# Editing a nanobody against phosphoglycolate phosphatase

The starting design is a 113-residue nanobody modelled against phosphoglycolate phosphatase from Bdellovibrionales.

Target: MDIQRVSSNMEPVKKIKNSKFKLIMFDFDGTLVDTAPDIISATNLLLTKNGHKALPADVIRRDIGTGLKTLLKDFFPEANEDPAIEEGLYTDFLDIYRHEFLKNPVIFEGLENFLQKEVPARDLKIAIVSNKKEDLIPPILEKVGLQKYPWVKIIGGNTFEHMKPHPMPILEAISAAGVQPEEAVLVGDGTPDVEGAHAAKCTSVAVSFGYTPIETLMSLGAHFRIDHFDELTQCL

Starting design: QVQLVESGGGLVQPGRSLRLSCAASGYDLSSILTAWYRQAPGKQRELVASITFLGHTGYADSVKGRFTISRDNGKNTVYLQMNSLKPEDTAVYYCNVPSSKYWGQGTQVTVSS

Backbone model:
Amino acid sequence: MDIQRVSSNMEPVKKIKNSKFKLIMFDFDGTLVDTAPDIISATNLLLTKNGHKALPADVIRRDIGTGLKTLLKDFFPEANEDPAIEEGLYTDFLDIYRHEFLKNPVIFEGLENFLQKEVPARDLKIAIVSNKKEDLIPPILEKVGLQKYPWVKIIGGNTFEHMKPHPMPILEAISAAGVQPEEAVLVGDGTPDVEGAHAAKCTSVAVSFGYTPIETLMSLGAHFRIDHFDELTQCL
Amino acid sequence: QVQLVESGGGLVQPGRSLRLSCAASGYDLSSILTAWYRQAPGKQRELVASITFLGHTGYADSVKGRFTISRDNGKNTVYLQMNSLKPEDTAVYYCNVPSSKYWGQGTQVTVSS
């Protein structure tokens, strides 16, 4: 499969009446919303409460893309000694994060212009497919002003039996939209997004501004890359 | 200097109960993840129960429903309540703070008819 990179040679956006794509699915953390500052705050509180030194923000930020459980194993050596210890630290992290998660969330550049202008112009349906706990998503959407958009489905990591990279949550969003996998795009910043899209047989768009190096996502076979949401129309 | 002292072990008949205590000096157990481990003769040491600084508890499958870990912050002590004891629970029981690798000396629990 030949995958071409969308470049900076964008044309002005036009009305599209015969677009192949009818559904855009978005990852949440590192794609729609930068949630790293509050994740960093929760991580440092957990570190200091467990007798470790706080870490610089950039050190923690670079590790977010590996997933929360991997992040905990990297920064808490005791988490590697027994799965029950890791699970306890994970549970404490979530309890702390529930007090932090609305302090500093910020949407990525170009997103709101895309949602306000391009989605209606193309008659696109939109959904969220995230590994984040489902109940944490709507309050953040409200905080950053994204709750007003017509999400056909909001899927969290615990909404179904499986999470990304398993295809189930992606296929559930596709089914809720009433479309075929070939008509759907998953936009994401993580390896589960690329792998999950392939498993679900839909198109993957990797974003460079999230938490995973873009070269990693492209090497896994993402169909397109974007460096800004203004470029997303070139993939549609 | 941190010291962890286990107590409450002993010889009991199957089906009976024991309560183990882990008292700390030089360290505040209320602010850190603390765990009970056990080691039977000829076996590897295994996690039995854990309690986090926020109070989340975890248990090994072999003891779930029979053992309860708890903490008394006023006494700086972590407990292991062991109900419905079985011969396979026979082991030396250790208190541990995994982040610091501090271990107590252990307390022997023997379940025998």

All structures and binding outcomes here are computed, not measured. Numbering runs sequentially along each chain rather than following an antibody scheme.

The nanobody sits on a mostly helical patch. In CDR1, Ile32 rests on target Asn50, and Leu33 on target Ile85 and Leu89. CDR2 spreads Thr52, Phe53, Leu54 and His56 across target Lys49, Gly88, Thr91, Asp92 and Asp95. In CDR3, Pro98 meets target Glu78 and Ile85, while Ser99 hydrogen-bonds to the backbone of target Asn50. Framework Leu47 touches target Asp82.

Each mutant carries one edit to the template, meaning the best design so far.

## Ser31Leu

Ser31 in CDR1 only grazes target Lys49. With leucine here, the binder is predicted to bind less readily. Leu31 makes no more contact than serine, so it may simply leave a greasy group exposed. The template keeps serine.

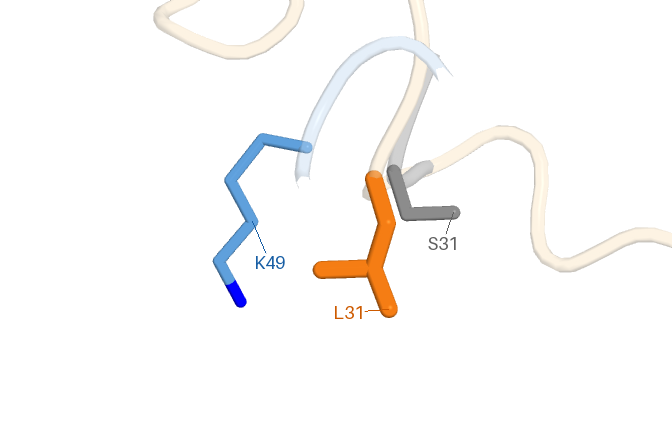
Ser31Leu beside target Lys49, with the old side chain gray, the new one orange and target residues blue. Here and below, any dashes link polar atoms that lie close in one sampled model; the discussion ignores those that don't recur across predictions.

## Ile32His

Ile32 lies against target Asn50. Given histidine, the mutant is expected to fall far short of the template. No reliable binding pose emerges, perhaps because a polar ring cannot stand in for a branched hydrocarbon. Isoleucine stays.

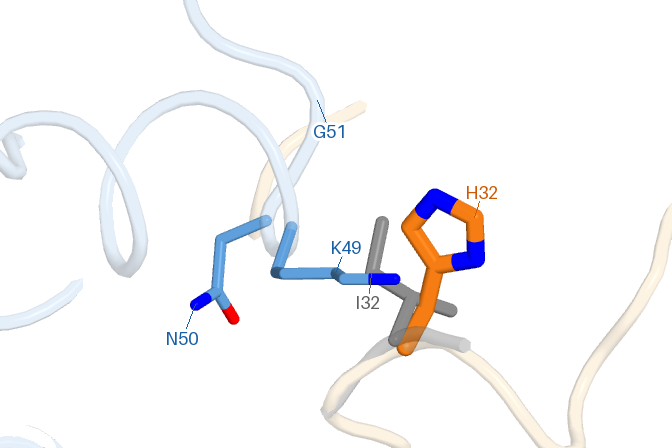
Ile32His with target Lys49, Asn50 and Gly51.

## Thr52Val

Thr52 in CDR2 touches target Gly88 and Asp92 and hydrogen-bonds to the latter. The computed call for valine is sharply weakened binding, with no dependable pose. Valine has nearly the same shape but no hydroxyl, which suggests that the bond to the carboxylate matters. Threonine stays.

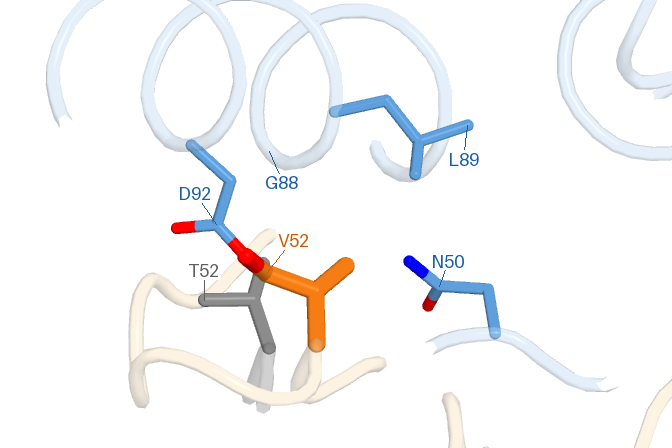
Thr52Val with target Asn50, Gly88, Leu89 and Asp92.

## Ser31Asn

Ser31 sits at the rim, brushing target Lys49. With asparagine in place, predicted binding is about as good as the template's. The contact remains marginal, and taken with leucine, this suggests an exposed position that prefers polar residues. The edit is not kept.

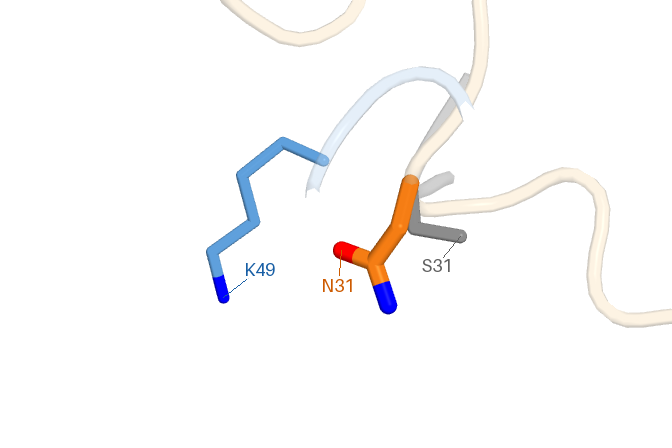
Ser31Asn beside target Lys49.

## Gly58Asn

Gly58 in CDR2 has no steady contact with the target. In the modelled complex, the asparagine mutant binds more favorably. Asn58 leans on target Ala84 and hydrogen-bonds to its backbone, while binder Leu47 picks up target Ile85. A side chain probably fills space that glycine leaves empty. This mutant becomes the template.

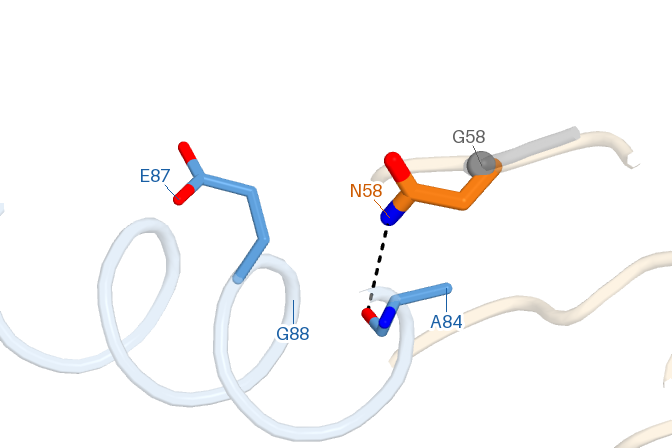
Gly58Asn with target Ala84, Glu87 and Gly88.

## Pro98Ile

Pro98 nestles against target Glu78 and Ile85. Carrying isoleucine, the binder is predicted to bind far less readily and finds no convincing pose. Both residues are nonpolar, so the likely loss is the proline ring's compact shape or its restraint on CDR3. Proline stays.

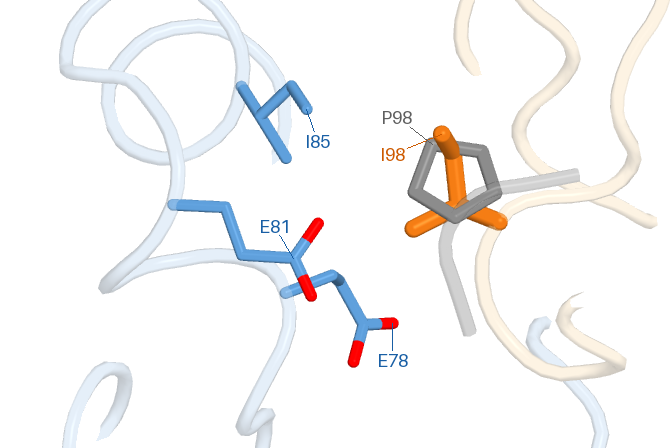
Pro98Ile with target Glu78, Glu81 and Ile85.

## Leu54Ile

Leu54 covers target Asp92 and Asp95, and its backbone hydrogen-bonds to Asp92. The isoleucine mutant is expected to bind much more weakly than the template. It keeps both interactions with Asp92 but loses Asp95. Branching nearer the backbone may fit poorly, since that one contact hardly explains so large a drop. Leucine stays.

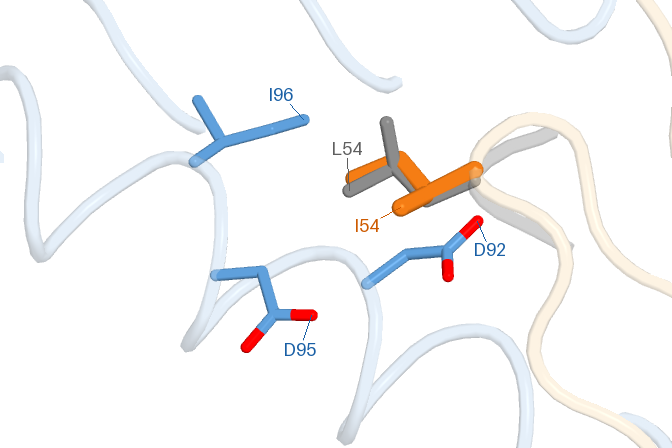
Leu54Ile with target Asp92, Asp95 and Ile96.

## Ile32Val

Ile32 supplies a nonpolar contact with target Asn50. For valine, the prediction is weakened binding. Val32 still reaches that residue, but with one carbon fewer it probably fills the space less well. The template is unchanged.

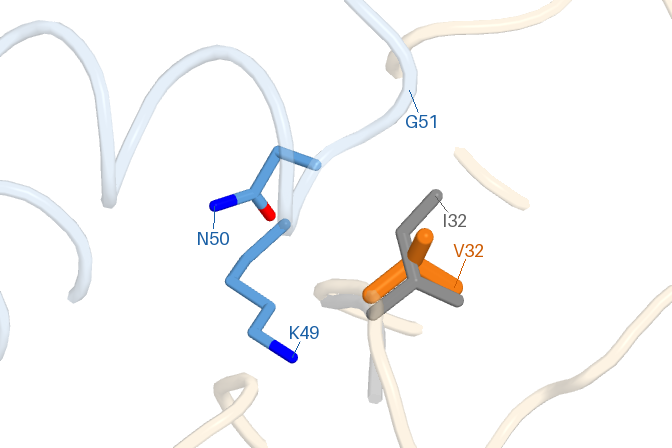
Ile32Val with target Lys49, Asn50 and Gly51.

## Leu33Tyr

In this template, Leu33 touches target Leu89, and its backbone hydrogen-bonds to target Asn50. With tyrosine, modelled binding is about the same. Tyr33 spreads over target Asn50, Ile85, Gly88 and Leu89 and hydrogen-bonds to the backbones of target Ala84 and Ile85. However, the backbone bond to Asn50 disappears, and binder Ser99 loses target His52. Gains and losses may cancel, and leucine stays.

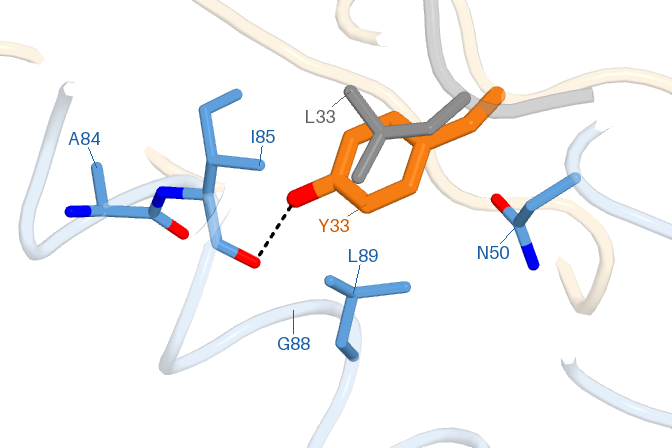
Leu33Tyr with target Asn50, Ala84, Ile85, Gly88 and Leu89.

## His56Phe

His56 in CDR2 rests on target Thr91 and Asp92 and hydrogen-bonds to target Asp95. The phenylalanine mutant is computed to bind less favorably. Its ring lies against target Glu87, Gly88 and Thr91, and binder Leu33 loses its backbone bond to target Asn50. Lacking ring nitrogens, phenylalanine cannot bond to Asp95, a plausible cause of the decline. Histidine stays.

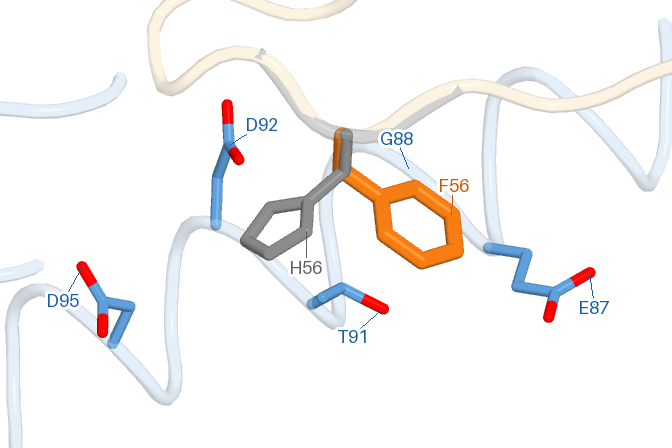
His56Phe with target Glu87, Gly88, Thr91, Asp92 and Asp95.

## Phe53Ala

Phe53 leans on target Lys49, and its backbone hydrogen-bonds to target Asp92. With alanine, the binder is predicted to bind more readily. The backbone bond survives, and neighboring Leu54 trades target Asp95 for target Lys49 and Ile96. Removing the ring may let CDR2 settle more closely. This mutant becomes the template.

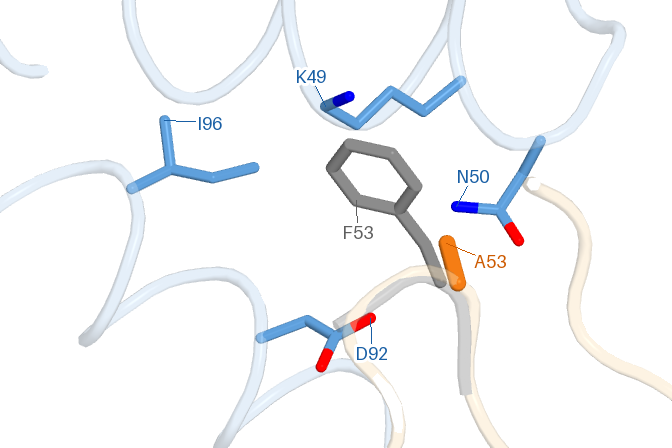
Phe53Ala with target Lys49, Asn50, Asp92 and Ile96.

## Asn58Ile

Asn58 now touches target Ala84 without a steady hydrogen bond. Given isoleucine, the mutant is expected to roughly equal the template. Ile58 contacts target Ala84 and Glu87, while binder Leu47 gains Ala84 and Leu54 regains target Asp95. Occupying this space seems to matter more than polarity. Asparagine stays.

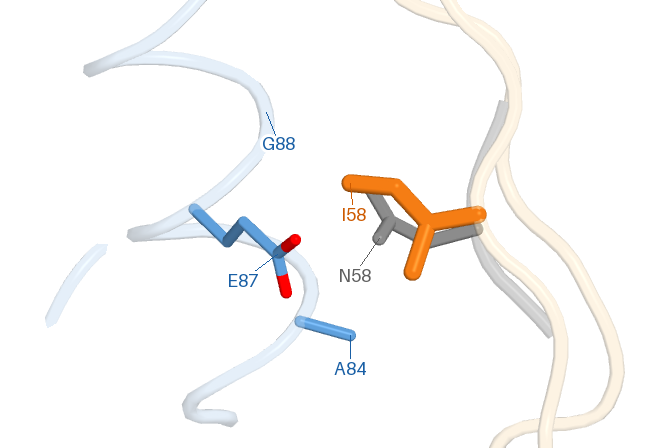
Asn58Ile with target Ala84, Glu87 and Gly88.

## Ile32Asp

Ile32 still sits against target Asn50. The computed verdict on aspartate is greatly weakened binding. Asp32 keeps that contact and adds a hydrogen bond between its backbone and that of target Lys49, but binder Leu33 loses target Leu89. Partly burying a charge is probably costly, and all three replacements point to a need for isoleucine's nonpolar shape. The edit is dropped.

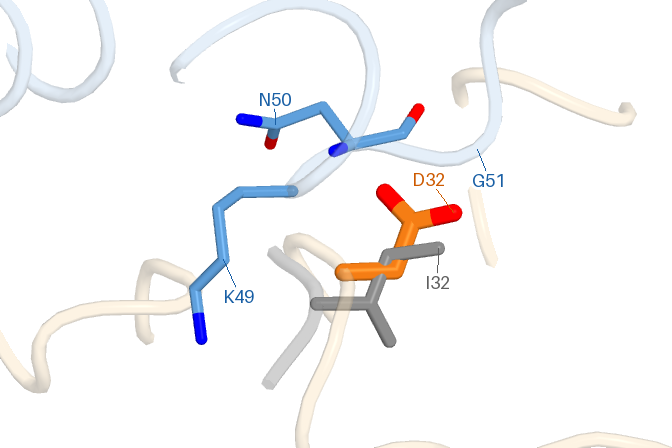
Ile32Asp with target Lys49, Asn50 and Gly51.

## Leu33Val

Here Leu33 contacts target Ile85 and Leu89, with its backbone bonded to target Asn50. With valine in place, predicted binding is far worse. Val33 only skims all three residues. Since the larger tyrosine is tolerated, valine probably lacks the reach. Leucine stays.

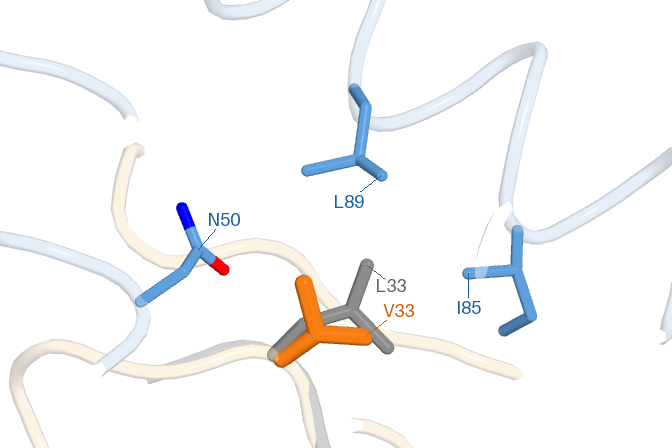
Leu33Val with target Asn50, Ile85 and Leu89.

## His56Met

His56 touches target Thr91 and hydrogen-bonds to target Asp95. In the model, the methionine mutant binds far less favorably and has no trustworthy pose. Like phenylalanine, it offers the aspartate no donor, and losing the flat ring as well may explain the steeper fall. Histidine stays.

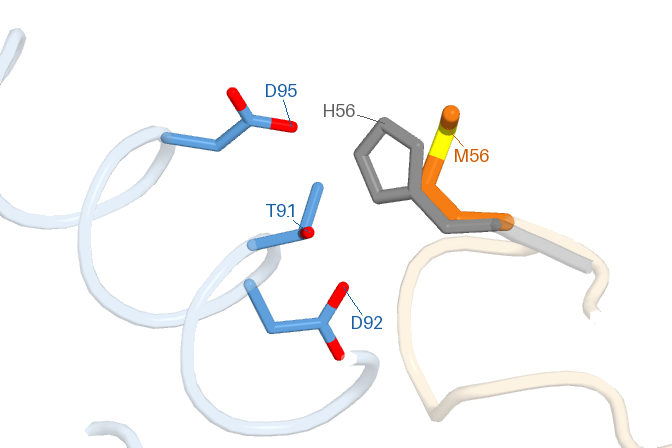
His56Met laid onto the template's pose, with target Thr91, Asp92 and Asp95.

## Ser100Leu

Ser100 in CDR3 makes no lasting contact with the target. Bearing leucine, the binder is predicted to bind more readily. Leu100 reaches target Gly51 and binder Ser99 settles against target Asn50, although Leu33 loses target Ile85. Glycine leaves its backbone accessible, which likely gives the longer side chain a surface to cover. This mutant becomes the template.

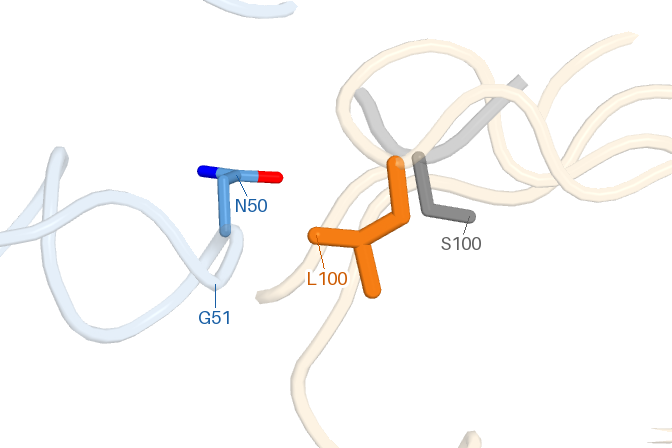
Ser100Leu with target Asn50 and Gly51.

## The final design: Phe53Ala + Gly58Asn + Ser100Leu

The best design carries these three edits. It is predicted to bind far better than the starting design, with a confidently modelled interface.

Final design: QVQLVESGGGLVQPGRSLRLSCAASGYDLSSILTAWYRQAPGKQRELVASITALGHTNYADSVKGRFTISRDNGKNTVYLQMNSLKPEDTAVYYCNVPSLKYWGQGTQVTVSS

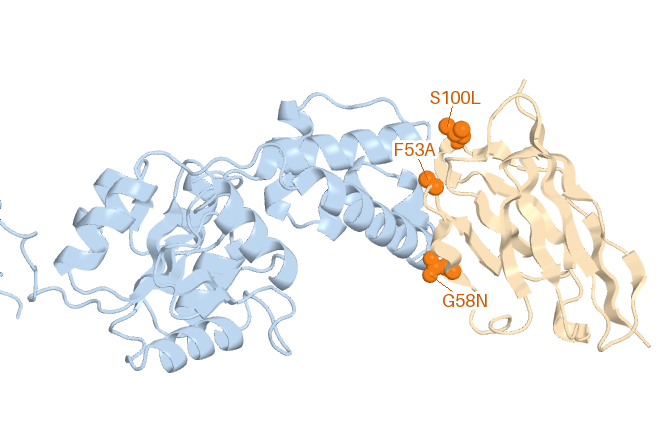
The final complex, with the target pale blue, the binder pale orange and the Phe53Ala, Gly58Asn and Ser100Leu side chains as orange spheres.

## What this target wants

The predictions favor hydrogen-bond donors facing the target's helical aspartates: binder Thr52 and the backbones of residues 53 and 54 toward Asp92, and His56 toward Asp95. They also favor well-fitted nonpolar residues, with Ile32 on target Asn50, leucine or tyrosine at 33 reaching target Leu89, Leu54 beside target Ile96, and Pro98 against target Glu78 and Ile85.

Around that core, the models prefer alanine to phenylalanine at binder position 53, a medium-sized side chain at 58 against target Ala84, leucine at 100 over target Gly51, and a polar residue at 31.

They disfavor nonpolar replacements at 52 or 56, shortening 32 or 33, polar or charged residues at 32, and isoleucine at 54 or 98. Extra contacts alone do not ensure better predicted binding, and even conservative swaps in the core can be costly.